The target is a Rap1a immunity protein domain-containing protein from Pseudomonas, possibly just one domain of it. Its site is a mostly helical surface with a short loop running between the helices, and the binder is an antibody Fv, numbered sequentially along each chain.

Target sequence: MASAANYATCLLDKLPGVENQAATTAAVVMCEADYPGGMAKVPQGDSRGVFASYRSGSECTLEKSRDTRFVRAVQLISSACHRLYDQPQPPTRKPDLFDEFNIKP

Starting design: VH: QVQLVQSGAEVKKPGSSVKVSCKASGYTFTDYDLNWVRQAPGQGLEWMGWIIILDDVAYYNPKFKGRVTITADKSTSTAYMELSSLRSEDTAVYYCARDNENFVIEYWGQGTTVTVSS VL: DIVMTQSPDSLAVSLGERATINCRSSQSLLYSVGQDALEWYQQKPGQPPKLLIYKASTRASGVPDRFSGSGSGTDFTLTISSLQAEDVAVYYCFHDLIIPLTFGGGTKVEIK

The two are predicted to dock like this:
């Protein structure tokens, strides 16, 4: 497993395999409660390294999103995966997913 | 100025395949997703699928049962939609469309007319 | 799959009068507090669709104030408060909640 658990690892634990949109919303609410400050507190590339589970955010997204048809769950999985596994650089996607779920960056 | 420029009109025989291109400019290609939407003559709009360019992962309308393949070439900022085993019902205008910063489809290509006839 | 049902199929309205278009989804489109995965598009002949409204009620940039969206859950309305000649088009509702994403059947708006 990665080093310390955080908001992004929480999402990747709870979102894969969700069976309805309400479960997606519940996962976000639970992860925000457990990790106040949300994605903004997650260092870019926090899960990278020689022992990382994935070599890239894209590999992570492919593996974690394979069993969901819920658009917002896919988007959150992709965001969390890229935050954890992409090289440190400014994120190019805007954090408006946080606004949709009333999460402060 | 976001611009999506699609390949030209195609006339195809039943059973063949078509590959429509969508060249993007005016933005960082990997920052946004692309959708493919078609419209048969005189009919409504039909969503075919979407690709997360950054991830190179595509999701499809199951109606097409694997006849559709959506891909992207990051080096040329170009997306592709390939539809195989063409039928006359596939005669339509095919659009590529980019989402915006709010994750909703906003920017559309000019459309590509595909005609399937004997 | 979510079925999107628009009514009426066509609508004739005098210039300057109110046009009202309804969209009903077979499932709730609510995905977060106050957030519905529902968009409205305008399509004029020979043109691609143009985004008017997203998240059921938020007007897209550059869209005139006479366009407004309302509703939540399964019942949604697009209102054109004072119809202009350039508003003659087909209007589509659309959801992006679950795969497959689907459009309504469209509502053609004409000048009476």
């Amino acid at each position: 497993m990665a080093s310390a658990a955080n908001y992004a690892t929480c999402l990747l634990d709870k979102l894969p395999g969700v069976e309805n949109q309400a479960a997606t919303t519940a996962a976000v609410v639970m992860c925000e409660a457990d990790y106040p400050g949300g994605m903004a507190k997650v260092p870019q590339g926090d899960s990278r390294g020689v022992f990382a589970s994935y070599r890239s955010g894209s590999e992570c997204t492919l593996e974690k999103s394979r069993d969901t048809r819920f658009v917002r769950a896919v988007q959150l999985i992709s965001s969390a995966c890229h935050r954890l596994y992409d090289q440190p650089q400014p994120p190019t996607r805007k954090p408006d997913l946080f606004d949709e779920f009333n999460i402060k960056p | 100025q976001v611009q999506l420029v699609q390949s030209g009109a195609e006339v195809k025989k039943p059973g063949s395949s078509v590959k429509v291109s969508c060249k993007a400019s005016g933005y960082t290609f990997t920052d946004y997703d692309l959708n493919w939407v078609r419209q048969a003559p005189g009919q409504g709009l039909e969503w075919m699928g979407w690709i997360i360019i950054l991830d190179d992962v595509a999701y499809y309308n199951p109606k097409f049962k694997g006849r559709v393949t959506i891909t992207a070439d990051k080096s040329t900022s170009t997306a592709y939609m390939e539809l195989s085993s063409l039928r006359s019902e596939d005669t339509a205008v095919y659009y590529c469309a980019r989402d915006n910063e709010n994750f909703v489809i906003e920017y559309w290509g000019q459309g590509t007319t595909v005609t399937v006839s004997s | 799959d979510i079925v999107m049902t628009q009514s009426p199929d066509s609508l004739a309205v005098s210039l300057g009068e109110r046009a009202t278009i309804n969209c009903r989804s077979s499932q709730s489109l609510l995905y977060s507090v106050g957030q519905d995965a529902l968009e409205w598009y305008q399509q004029k002949p020979g043109q691609p669709p143009k985004l008017l409204i997203y998240k059921a009620s938020t007007r897209a940039s550059g869209v005139p104030d006479r366009f407004s969206g309302s509703g939540s859950g399964t019942d949604f309305t697009l209102t054109i408060s004072s119809l202009q000649a350039e508003d003659v088009a087909v209007y589509y509702c659309f959801h992006d909640l679950i795969i497959p994403l689907t459009f309504g059947g469209g509502t053609k708006v004409e000048i009476k």

At the start, heavy CDR-H2 lies against target S58, L62, V74 and H82, while light CDR-L3 follows target R69 through R72. Every structure and binding change described here is a computational prediction, not an experimental observation.

## Trial 1: Light 55 and 97

Problem: The light chain changes K to R at position 55 and L to F at position 97. The lysine forms a salt bridge with target E100, and the leucine packs against target Q21 and shares a backbone hydrogen bond with target V71. Does predicted binding go down?

Solution: Yes, sharply, so the starting design remains the current lead. The arginine finds no stable partner, the phenylalanine keeps the backbone bond but packs against target F70 instead, and light Y31 loses contacts with target R72 and E100. Keeping a charge does not guarantee keeping its salt bridge.

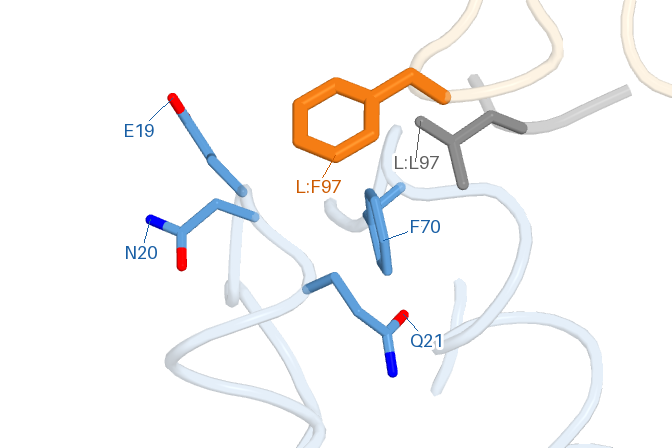
Light L to F at position 97 near target Q21 and F70, with the old side chain gray, the new one orange and the target blue. Only one of the repeated predictions is pictured each time, with dashes for its possible hydrogen bonds; some don't hold up in repeat predictions, and the text doesn't count them.

## Trial 2: Heavy 103 and light 30

Problem: F to L at heavy position 103 comes with L to N at light position 30. The phenylalanine rests on target Q75, D96 and L97, while the light leucine only grazes target Q21. Does this make the binder stickier?

Solution: No, it is predicted to be about equally sticky, and neither mutation is kept. Heavy L103 meets target P95 and L97, and the backbone of light V33 gains a hydrogen bond to target N102. Gains and losses may cancel.

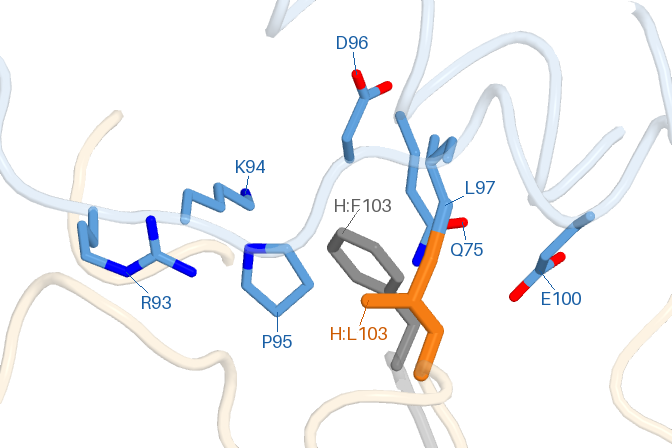
Heavy F to L at position 103 among target Q75, P95, D96 and L97.

## Trial 3: Heavy 57 and light 32

Problem: The mutations are V to L at heavy position 57, which touches target L62, and S to A at light position 32, which hydrogen bonds to the backbone of target E100. Would they compromise the binder's hold?

Solution: Unlikely; the predicted hold tightens, and this becomes the current lead. Heavy L57 still meets target L62, while light A32 has no lasting contact. A longer hydrophobic side chain may fit that leucine better, though the two mutations are not tested separately.

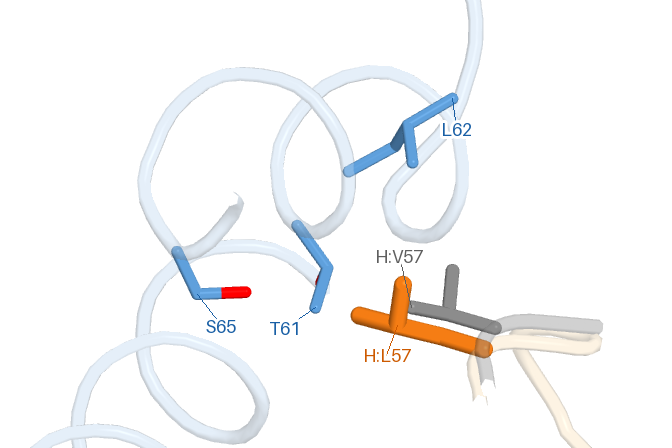
Heavy V to L at position 57 beside target T61, L62 and S65.

## Trial 4: Heavy 50 and 57

Problem: The heavy chain changes W to F at position 50, which covers target V71 and V74, and L to T at position 57, which touches target L62. What's the likely effect?

Solution: A large loss in predicted binding, so the current lead stands. Neither new residue keeps a consistent contact with the target. Both are smaller, and they probably fall short of this hydrophobic patch.

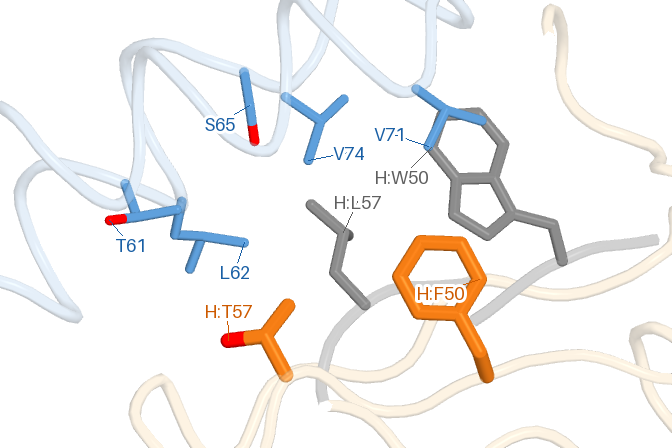
Heavy W to F at position 50 and L to T at position 57, with target L62, V71 and V74.

## Trial 5: Heavy 57 and light 98

Problem: Consider L to F at heavy position 57 and I to H at light position 98. The leucine contacts target L62, and the isoleucine lies against target R69 and F70. Would binding suffer?

Solution: Yes, predicted binding suffers badly, and both mutations are dropped. The complex cannot be modelled reliably, so contacts offer no explanation. The phenyl ring may be too bulky, or histidine too polar.

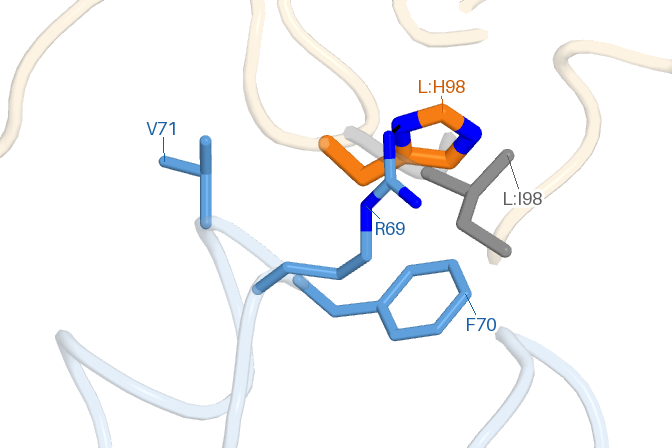
Light I to H at position 98 near target R69, F70 and V71.

## Trial 6: Heavy 59 and light 99

Problem: This trial pairs Y to W at heavy position 59 with I to P at light position 99. The tyrosine hydrogen bonds to target S65 and touches target V74; the isoleucine holds target R69 through packing and backbone hydrogen bonds. Where does the variant land relative to the current lead?

Solution: Far below it in the prediction, with no dependable placement on the target. Tryptophan lacks tyrosine's hydroxyl and proline lacks a backbone NH, so either could break a hydrogen bond.

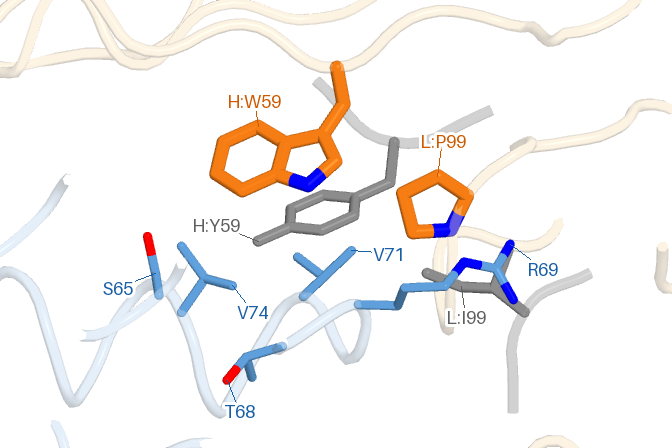
Heavy Y to W at position 59 and light I to P at position 99, with target S65, R69 and V74.

## Trial 7: Light 31 and 33

Problem: The light chain changes Y to D at position 31 and V to L at position 33. The tyrosine touches target Q21 and R72 and makes a backbone hydrogen bond to target T25; the valine has no regular partner. Does predicted binding go down?

Solution: No, it goes up, and both mutations join the current lead. The binder shifts, light D31 forms a salt bridge with target R72, light L33 reaches target F98, and light A32 settles against target T24. Charge pairing and added hydrophobic contact may both contribute.

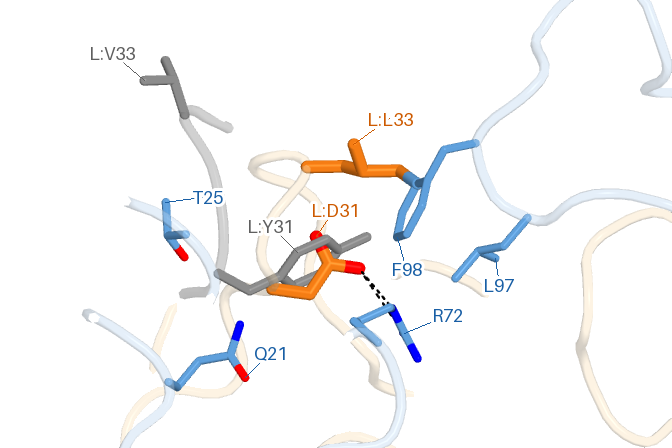
Light Y to D at position 31 and V to L at position 33, with target Q21, T25, R72 and F98.

## Trial 8: Heavy 32 and light 101

Problem: Y to M at heavy position 32 accompanies L to W at light position 101. The tyrosine has no persistent target contact, and the leucine just brushes target V71. Is the binder stickier?

Solution: No, it is predicted to be far less sticky, and the pair is discarded. There is no trustworthy structure to explain why, though tryptophan might crowd the neighbouring loops.

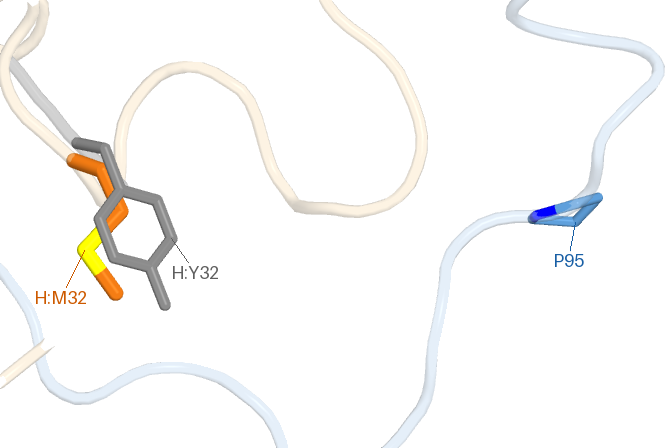
Heavy Y to M at position 32 with target P95.

## Trial 9: Heavy 59 and light 32

Problem: The mutations are Y to I at heavy position 59, which engages target S65 and V74, and A to G at light position 32, which rests on target T24. Would they compromise the hold?

Solution: Yes, the predicted hold weakens greatly, leaving the current lead in place. The isoleucine loses the bonds to target S65 and scarcely reaches target V74. The binder shifts, and although the glycine's backbone bonds to target T25, light D31 loses its salt bridge with target R72. The lost interactions probably outweigh the new ones.

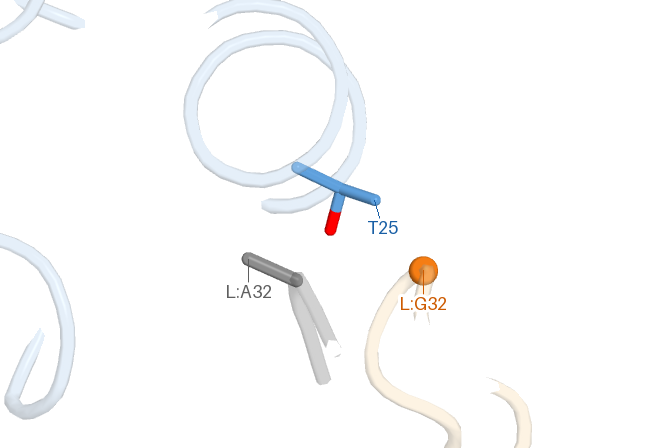
Light A to G at position 32 near target T25, with the old binder laid onto the new pose.

## Trial 10: Heavy 59 and light 30

Problem: Y to F at heavy position 59 comes with L to P at light position 30. The tyrosine bonds to target S65 and leans on target V74, while the leucine skims target Q21. What's the likely effect?

Solution: A large predicted loss, so neither is carried forward. Phenylalanine keeps the packing but loses the hydrogen bonds, and proline still skims target Q21. All three replacements of heavy Y59 remove its hydroxyl and fare poorly, suggesting that it matters, though each comes with a second mutation.

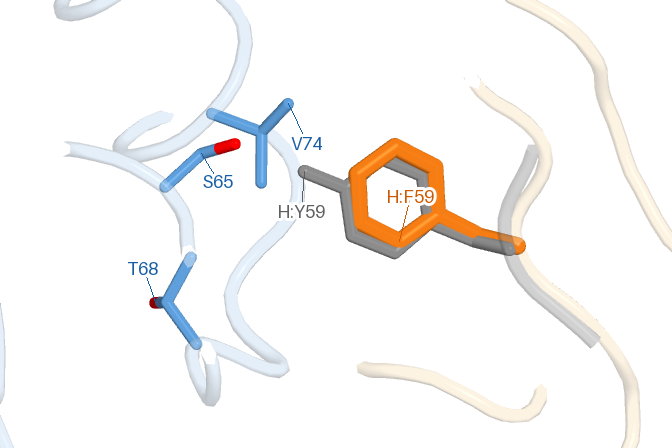
Heavy Y to F at position 59 beside target S65, T68 and V74.

## Trial 11: Heavy 54 and light 60

Problem: Take L to R at heavy position 54 and A to F at light position 60. The leucine touches target H82 and bonds through its backbone to target S58; the alanine makes no sustained contact. Would binding suffer?

Solution: No, predicted binding improves, and this becomes the current lead. Heavy R54 keeps both interactions and adds a hydrogen bond to target H82, while light F60 remains unengaged. Arginine's long stem and polar tip plausibly let it pack and bond at once, but an indirect effect of the phenylalanine is also possible.

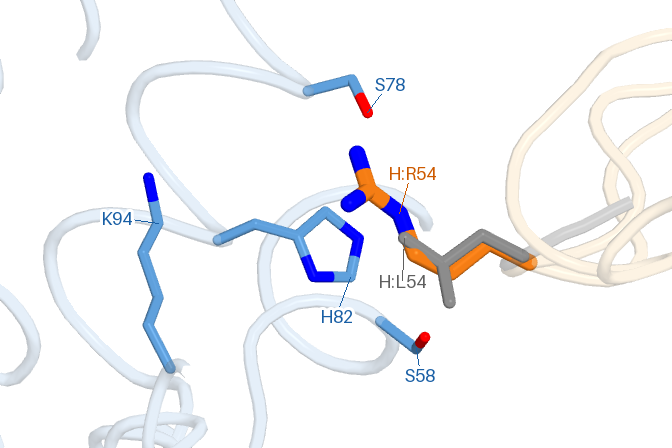
Heavy L to R at position 54 with target S58, S78 and H82.

## Trial 12: Heavy 54 and light 99

Problem: This trial makes R to K at heavy position 54, which bonds to target S58 and H82, and I to L at light position 99, which holds target R69. Where does it land relative to the current lead?

Solution: Far below it, by prediction, and with no clear binding geometry to interpret. Lysine's smaller tip or leucine's different branching could be responsible, conservative as both swaps look.

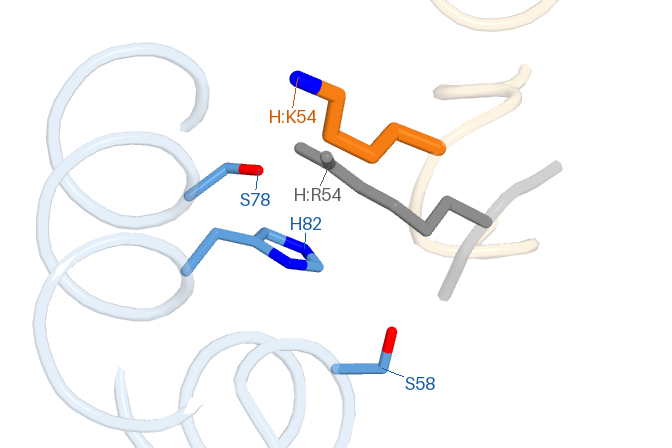
Heavy R to K at position 54 with target S58, S78 and H82.

## Trial 13: Heavy 55 and light 97

Problem: D to E at heavy position 55 is paired with L to E at light position 97. The aspartate hydrogen bonds to target S58, S78 and H82; the leucine touches target Q21 and pairs backbones with target V71. Does predicted binding go down?

Solution: Yes, steeply, and the current lead is unchanged. The binder's placement is uncertain, but the longer acid may overshoot a compact polar network, or a charge may be unwelcome where leucine sat.

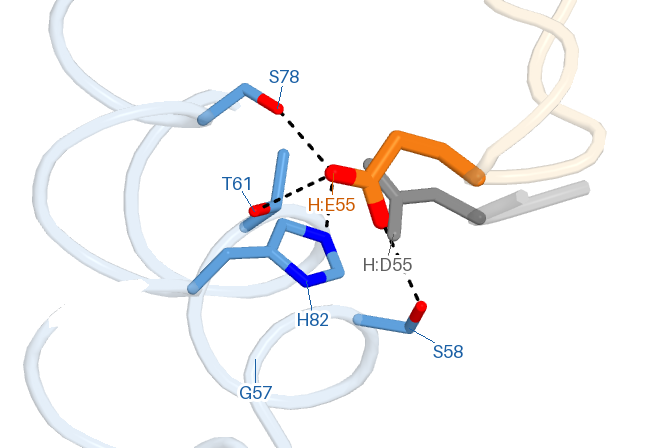
Heavy D to E at position 55 among target S58, T61, S78 and H82.

## Trial 14: Light 31 and 101

Problem: The light chain changes D to G at position 31, which forms a salt bridge with target R72, and L to Y at position 101, which grazes target V71. Does this make the binder stickier?

Solution: No, it is predicted to be much less sticky and is set aside, with no reliable model of the complex. Glycine cannot supply the salt bridge, and, as in trial 8, an aromatic ring may not fit at light position 101.

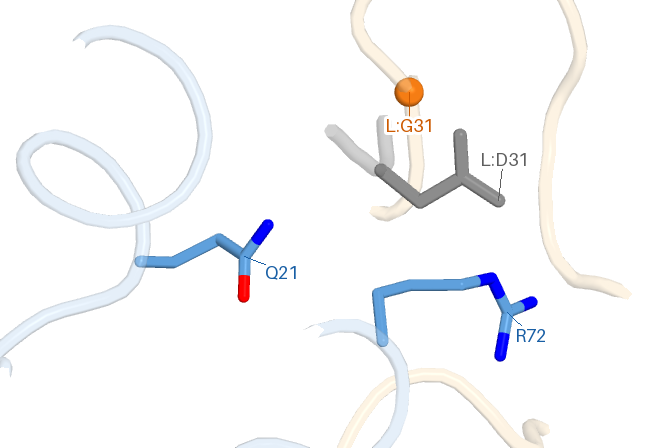
Light D to G at position 31 near target Q21 and R72, with the variant laid onto the earlier design's pose.

## Trial 15: Light 98 and 100

Problem: The light chain changes I to M at position 98, which lies against target F70, and P to D at position 100, which lightly touches target R69. Would this compromise the hold?

Solution: Yes, the predicted hold is far weaker, and neither mutation stays. Methionine still meets target F70, but the aspartate finds no partner. Light D96 loses its backbone bond to target R72, and heavy Y59 its bond to the backbone of target S65. Removing proline may loosen the loop.

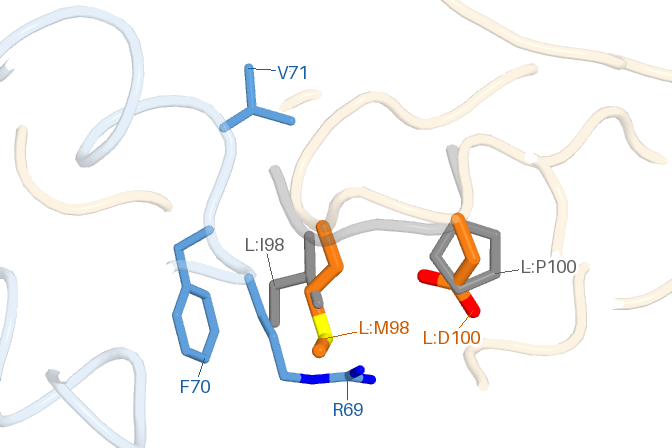
Light I to M at position 98 and P to D at position 100, with target R69, F70 and V71.

## Trial 16: Heavy 54 and 103

Problem: The heavy chain changes R to T at position 54, which engages target S58 and H82, and F to L at position 103, which now only brushes target Q75. What's the likely effect?

Solution: A loss in predicted binding, so the current lead stays. Threonine keeps the backbone bond to target S58 but loses target H82, while leucine meets target F98. The same leucine appears in the neutral trial 2, which points to threonine, though the background differs.

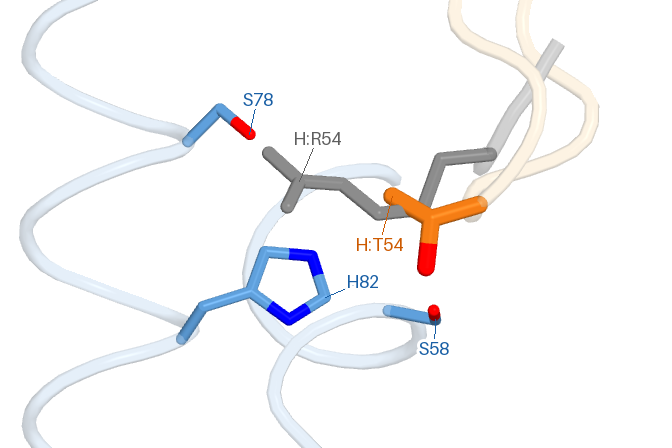
Heavy R to T at position 54 with target S58, S78 and H82.

## What the target wants

The best design comes from trial 11 and is predicted to bind far better than the start. Its heavy chain carries L to R at position 54 and V to L at 57. Its light chain carries Y to D at position 31, S to A at 32, V to L at 33 and A to F at 60.

Final design: VH: QVQLVQSGAEVKKPGSSVKVSCKASGYTFTDYDLNWVRQAPGQGLEWMGWIIIRDDLAYYNPKFKGRVTITADKSTSTAYMELSSLRSEDTAVYYCARDNENFVIEYWGQGTTVTVSS VL: DIVMTQSPDSLAVSLGERATINCRSSQSLLDALGQDALEWYQQKPGQPPKLLIYKASTRFSGVPDRFSGSGSGTDFTLTISSLQAEDVAVYYCFHDLIIPLTFGGGTKVEIK

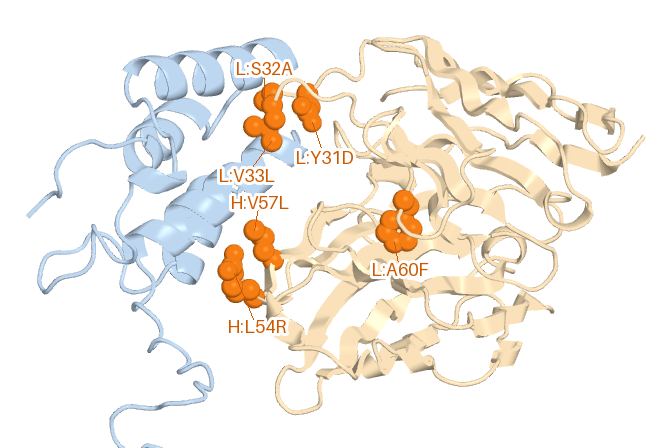
The final complex, with the target pale blue, the binder pale orange and side chains that differ from the start as orange spheres.

On the heavy chain, the predictions favor large hydrophobic W50 over target V71 and V74, and medium-sized L57 against target L62. Around them they favor well-placed hydrogen bonds: Y59 to target S65, short acidic D55 to target S58, S78 and H82, and long R54 to target H82.

On the light chain, they favor acids facing arginines, with D31 and D96 at target R72 and D1 at target R69. Small light A32 fits target T24 and T25, and light L33 ends up against target L76. Aliphatic light L97, I98 and I99 supply packing and backbone bonds along target R69 to V71.

Because mutations come in pairs, individual causes remain inferences. Still, the predictions argue against shrinking heavy positions 50, 54 and 57, removing the hydroxyl of heavy Y59, lengthening heavy D55, or introducing rings and charges or changing the prolines in light positions 97 to 101.